# A nanobody against a sigma-70 region 2 domain protein

The target is an RNA polymerase sigma-70 region 2 domain-containing protein from Bacillota.

Target sequence: MPKTFPPSNYGISAQPALEKYFIQTGFYDLLPLALQLAEEQGFNQDEIIEAICKVNDKFDQYPPTKNRTAWFKTVFQEKLKEARGDILAFQAARKFRQCN

Starting nanobody, numbered sequentially along the chain: QVQLQESGGGLVQAGGSLRLSCTTSGFTDRIAIMSWFRQAPGEEREFVGAILWLLGRTDYADSVEGRFTISRDNAKNTFYLQMNSLKTEDTAVYYCARSRGSFFRSRELSEYDVWGQGTQVTVSS

All structures and binding outcomes here are computed predictions, not measurements.

## CDR1 and CDR2 around target Y21 and Q24

The first mutant changes R to G at position 30 of the binder, and predicted affinity is essentially unchanged. The arginine rests against target Q24, which glycine only grazes, so this contact appears dispensable. The starting design is kept.

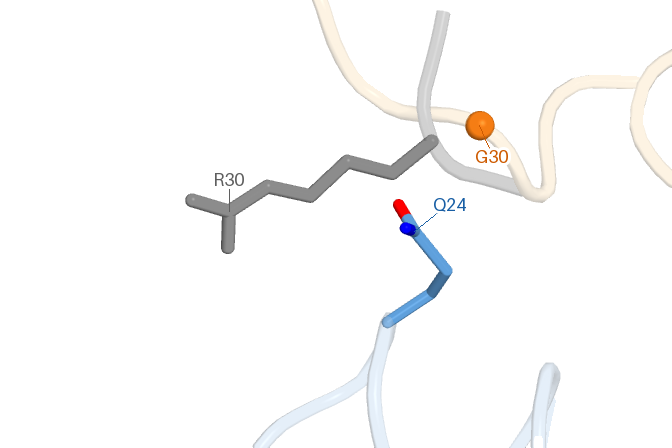
R to G at position 30 beside target Q24, with the old side chain gray, the new orange and target residues blue. Throughout, dashed lines are the polar contacts of just the one model drawn; a bond that most other predictions lack is treated as absent in the text.

Combining I to Y at position 31 with L to F at position 54 is a predicted impairment, and a large one. Binder I31 packs against target Y21, T25, C53 and N56, and binder L54 against target K20, Y21 and Q24. The larger rings may crowd this patch, but the mutant cannot be placed reliably.

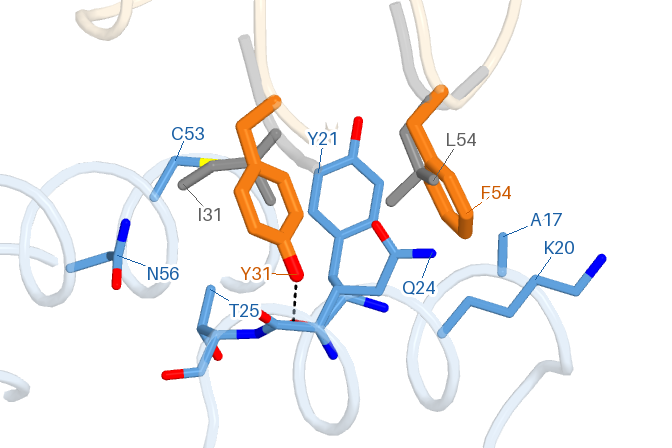
I to Y at position 31 and L to F at position 54, near target K20, Y21, Q24 and C53.

The mutant with L to R at position 52 is predicted to be strongly affinity-enhancing. Leucine hardly reaches target Y21, whereas arginine lies against it and forms a salt bridge with target E50. Its longer reach and polar tip plausibly suit this aromatic and acidic site. This becomes the best design so far.

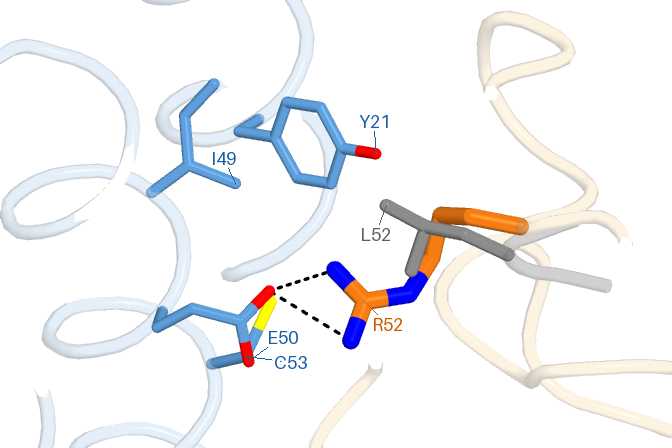
L to R at position 52 among target Y21, I49, E50 and C53.

## Contacts across the three loops

After I to N at position 31, D to F at position 59 and S to R at position 102, predicted affinity is greatly reduced. The mutations replace a hydrophobic contact around target Y21, a contact with target F90, and a serine hydrogen-bonded to target E50 and D86. No dependable pose emerges to show which matters.

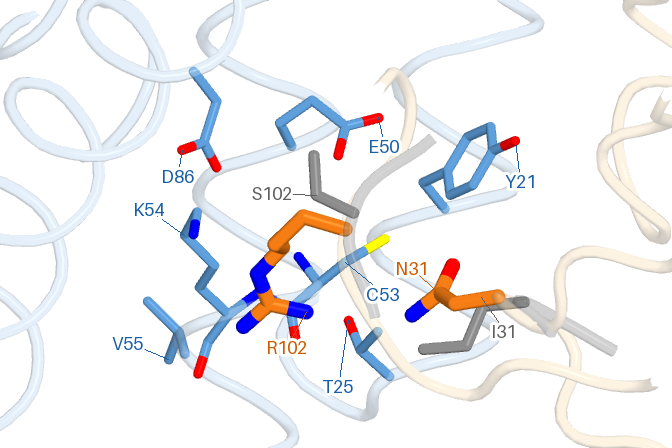
I to N at position 31 and S to R at position 102, overlaid on the earlier design's pose near target Y21, E50, C53 and D86.

Pairing R to I at position 52 with L to V at position 54 is predicted to be a severe impairment. Valine still meets target K20 and Y21, but isoleucine loses the bridge to target E50 and most of the contact with Y21. This fits a need for reach at position 52, although valine may share the blame.

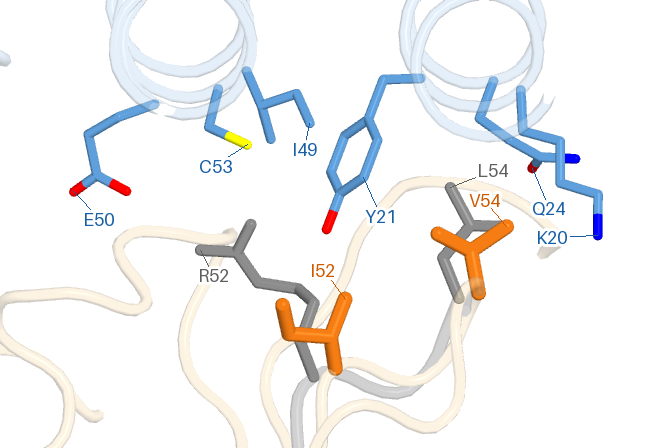
R to I at position 52 and L to V at position 54, near target K20, Y21 and E50.

The mutant with R to S at position 30, S to R at position 106 and E to K at position 108 is computed to be strongly affinity-lowering. The new serine hydrogen-bonds to target Q24, the new arginine reaches target F90, and the lysine finds no lasting partner. Meanwhile binder I31 loses target Q24 and binder L55 loses target Y21, which may outweigh the gains.

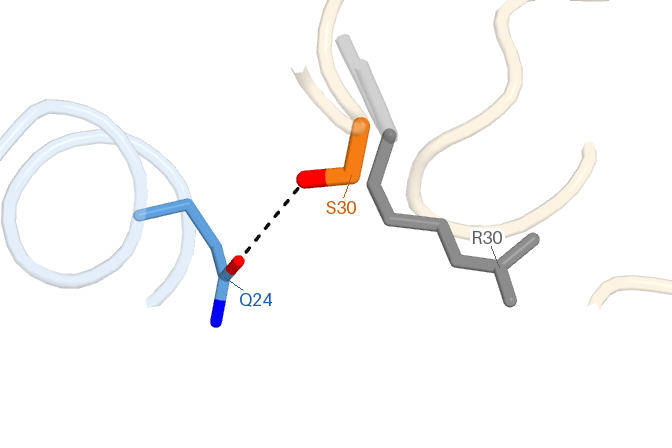
R to S at position 30 beside target Q24.

After R to G at position 30 and L to D at position 55, predicted affinity is improved. Glycine again only grazes target Q24, and aspartate keeps target Y21 while giving up A17 and K20. Binder R52 trades its bridge with target E50 for a hydrogen bond to Y21. Binder F104 gains a backbone hydrogen bond to target E50, while binder S102 loses its hydrogen bonds. The benefit may lie in this rearrangement, and both mutations join the best design so far.

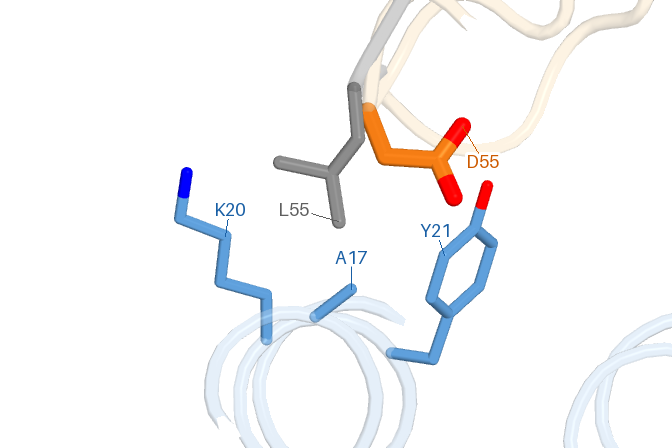
L to D at position 55 beside target A17, K20 and Y21.

Together, D to N at position 29, I to V at position 31 and S to K at position 106 are a predicted wash. Valine retains target Y21, Q24 and C53 but releases T25 and N56, apparently at little cost. The asparagine has no stable partner, and the lysine merely brushes target F90.

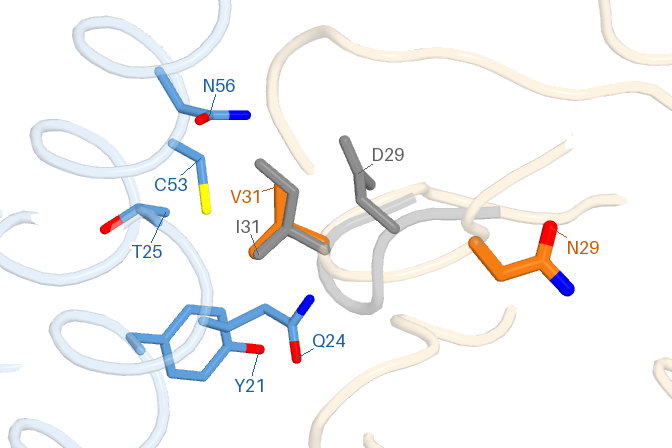
D to N at position 29 and I to V at position 31, near target Y21, Q24, C53 and N56.

The mutant with G to E at position 30, L to F at position 54 and F to Y at position 104 is predicted to be strongly affinity-lowering. Glutamate adds no contact, phenylalanine adds target Q24, and tyrosine loses target D46 and the backbone bond to E50. Binder R52 and D55 both stop packing against target Y21, perhaps displaced by the nearby ring at position 54.

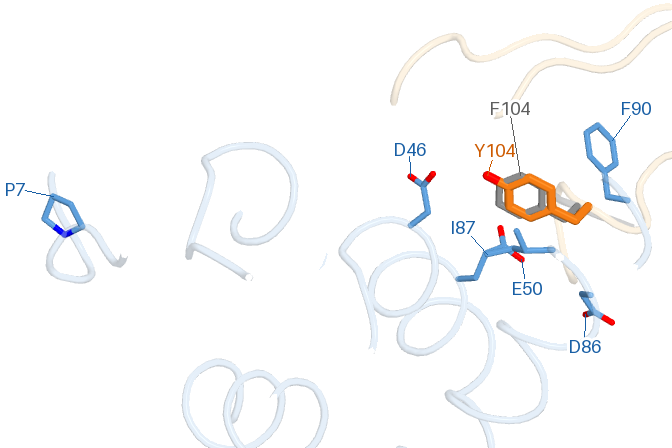
F to Y at position 104 among target D46, E50, D86, I87 and F90.

## The patch from target K20 to T25

With I to V at position 31 alone, predicted affinity is about unchanged. Valine again holds target Y21, Q24 and C53 without T25 and N56, so the smaller branched side chain seems sufficient. The mutation is not adopted here.

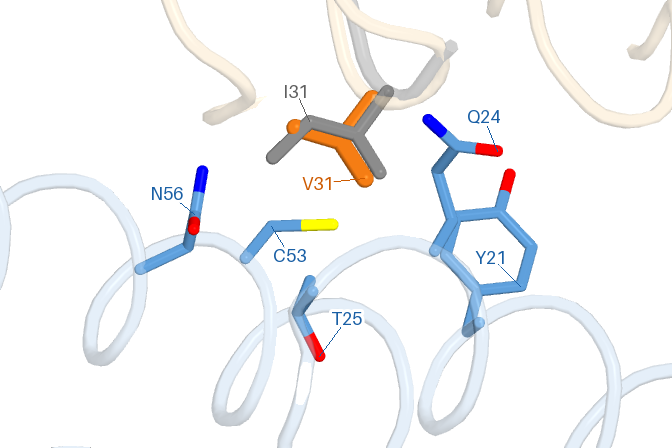
I to V at position 31 among target Y21, Q24, T25, C53 and N56.

Combining D to Q at position 29 with L to N at position 54 is an expected impairment. Glutamine loses faint contacts with target Q24 and N56. Asparagine stays against target Y21 and adds a backbone hydrogen bond with K20 and a hydrogen bond to Q24. These bonds may not repay the cost of taking an amide out of water.

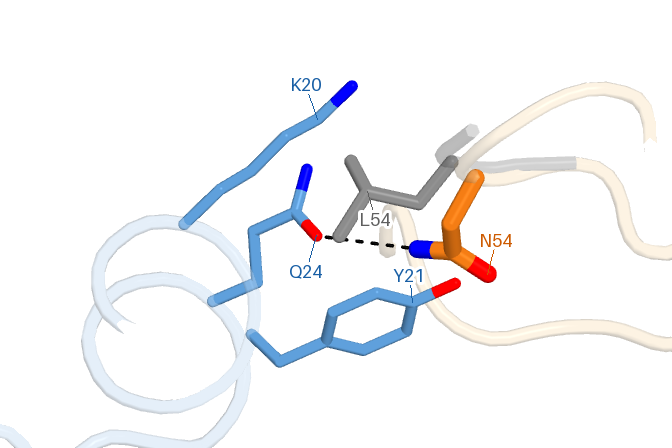
L to N at position 54 beside target K20, Y21 and Q24.

The mutant with I to G at position 31 and L to I at position 54 is modelled as strongly affinity-lowering. The new isoleucine still meets target K20 and Y21, but glycine abandons the patch around target Y21 and C53, and binder R52 also loses Y21. Lost hydrophobic packing is a likely cause, though neither mutation is tested alone.

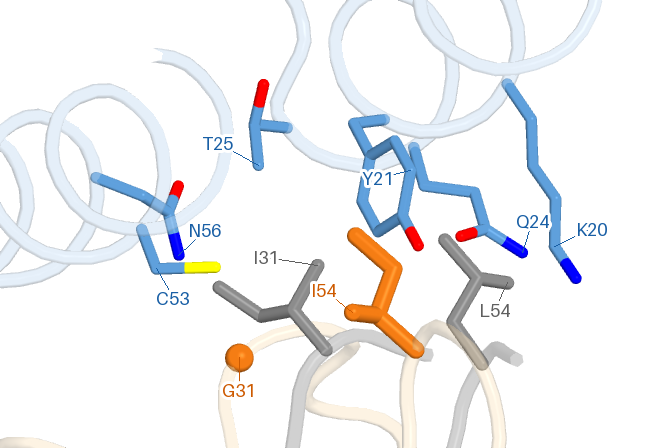
I to G at position 31 and L to I at position 54, near target K20, Y21, Q24 and C53.

## CDR3 and the neighbouring loops

After D to N at position 29 and R to Y at position 107, predicted affinity is much the same. Asparagine sheds only marginal contacts. Tyrosine removes a positive charge near target R97 and settles against target F90, yet relieving that apparent repulsion brings no clear benefit.

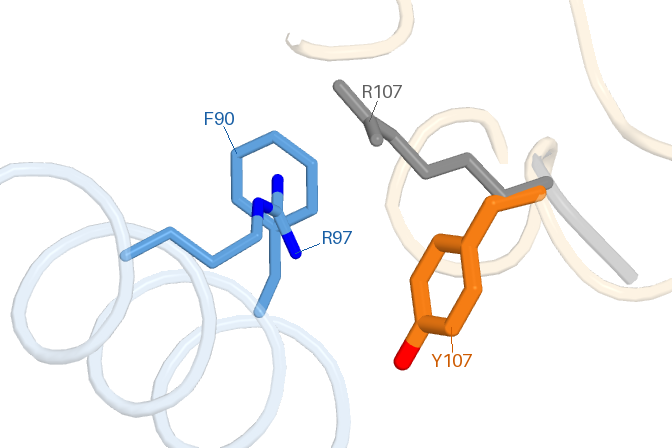
R to Y at position 107 near target F90 and R97.

Pairing R to F at position 100 with R to K at position 107 is computed to be a large impairment. Binder R100 forms salt bridges with target D57 and D60, whereas phenylalanine makes no lasting contact. Lysine preserves the charge near target R97, so the lost bridges are the likelier explanation.

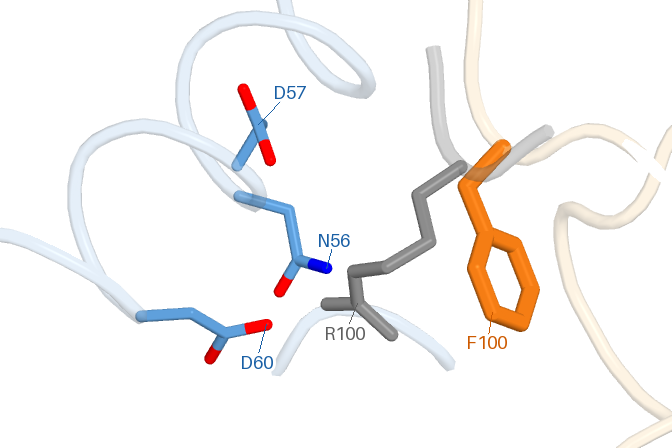
R to F at position 100 near target N56, D57 and D60.

The mutant with D to T at position 59 and F to S at position 103 is predicted to be strongly affinity-lowering. Beforehand, binder D59 touches target F90 and binder F103 makes a backbone hydrogen bond to target E50. Serine could in principle keep that bond, and without a reliable pose the loss remains unexplained.

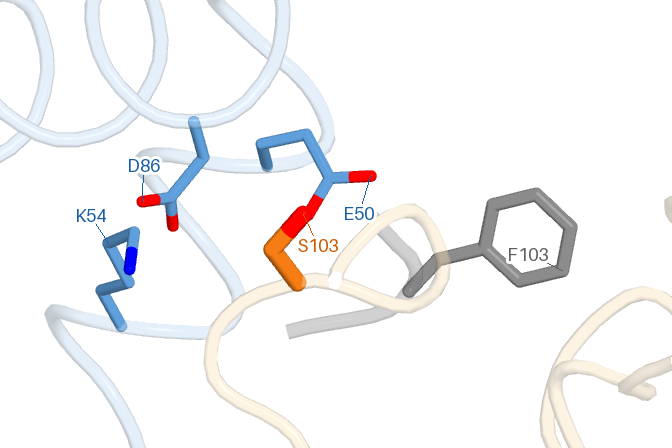
F to S at position 103 near target E50, K54 and D86.

With F to Y at position 104 alone, predicted affinity is roughly unchanged. The ring loses target D46 but keeps E50, D86, I87 and F90, along with the backbone bond. The earlier loss involving this tyrosine therefore probably depends on the accompanying mutations.

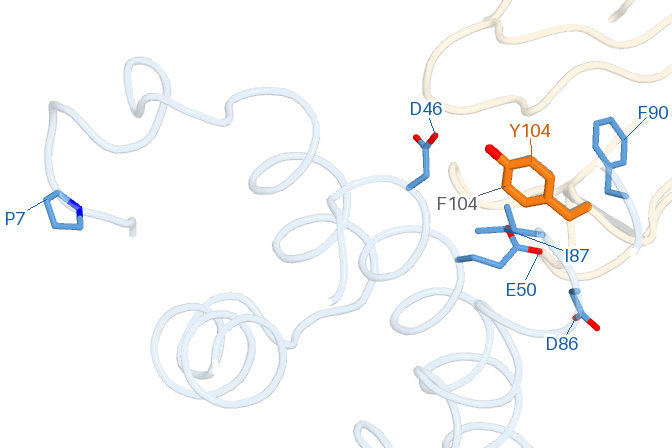
F to Y at position 104 among target D46, E50, D86, I87 and F90.

Combining I to V at position 31 with R to Y at position 107 is expected to be a wash. Valine keeps target Y21, Q24 and C53, while tyrosine lies against target F90 and A93. Binder D59 and E65 gain salt bridges to target R94, without evident advantage.

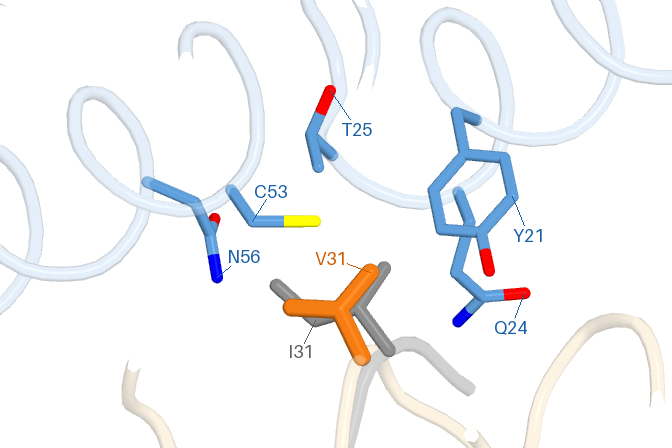
I to V at position 31 among target Y21, Q24, T25, C53 and N56.

The mutant with D to N at position 29, I to V at position 31 and I to V at position 33 is predicted to be affinity-enhancing. Binder N29 brushes target N56 and D60, and binder V31 covers target T25 as well as Y21, Q24 and C53. Binder L54 and R100 gain packing against target Q24 and D57, respectively. Position 33 has no stable target contact before or after. It may adjust how the loop sits, but its effect is not isolated. All three mutations are kept.

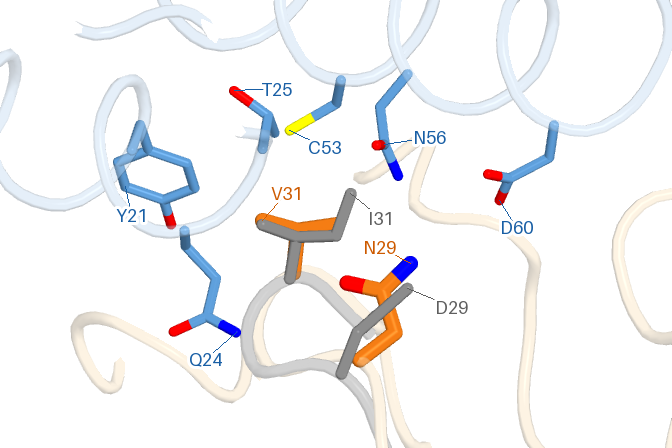
D to N at position 29 and I to V at position 31, near target Y21, Q24, T25, C53, N56 and D60.

## What the target wants

The best design overall carries N29, G30, V31, V33, R52 and D55. Its interface is confidently modelled, and it is predicted to bind far better than the start.

Final sequence: QVQLQESGGGLVQAGGSLRLSCTTSGFTNGVAVMSWFRQAPGEEREFVGAIRWLDGRTDYADSVEGRFTISRDNAKNTFYLQMNSLKTEDTAVYYCARSRGSFFRSRELSEYDVWGQGTQVTVSS

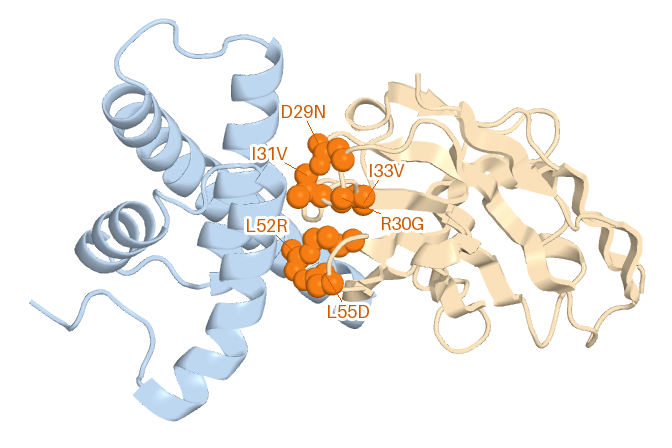
The final complex, with the target pale blue, the binder pale orange and side chains that differ from the start as orange spheres.

The predictions favor a binder that surrounds target Y21, with isoleucine or valine at position 31, arginine at 52 and leucine at 54. Aspartate at 55, introduced with glycine at 30, also suits this patch. In CDR3 they favor keeping binder R100 opposite target D57 and D60, the backbone bonds from binder positions 103 and 104 to target E50, and phenylalanine or tyrosine at 104 against target I87 and F90. Binder R57 and D62 bridge to target D46 and R97, though neither is varied.

The predictions disfavor glycine, asparagine or tyrosine at binder position 31 and the replacements tried for binder R52, L54, R100 and F103, with the caution that all of these come from combined mutations. Extra hydrogen bonds or salt bridges do not by themselves raise predicted affinity, especially when packing around target Y21 is lost.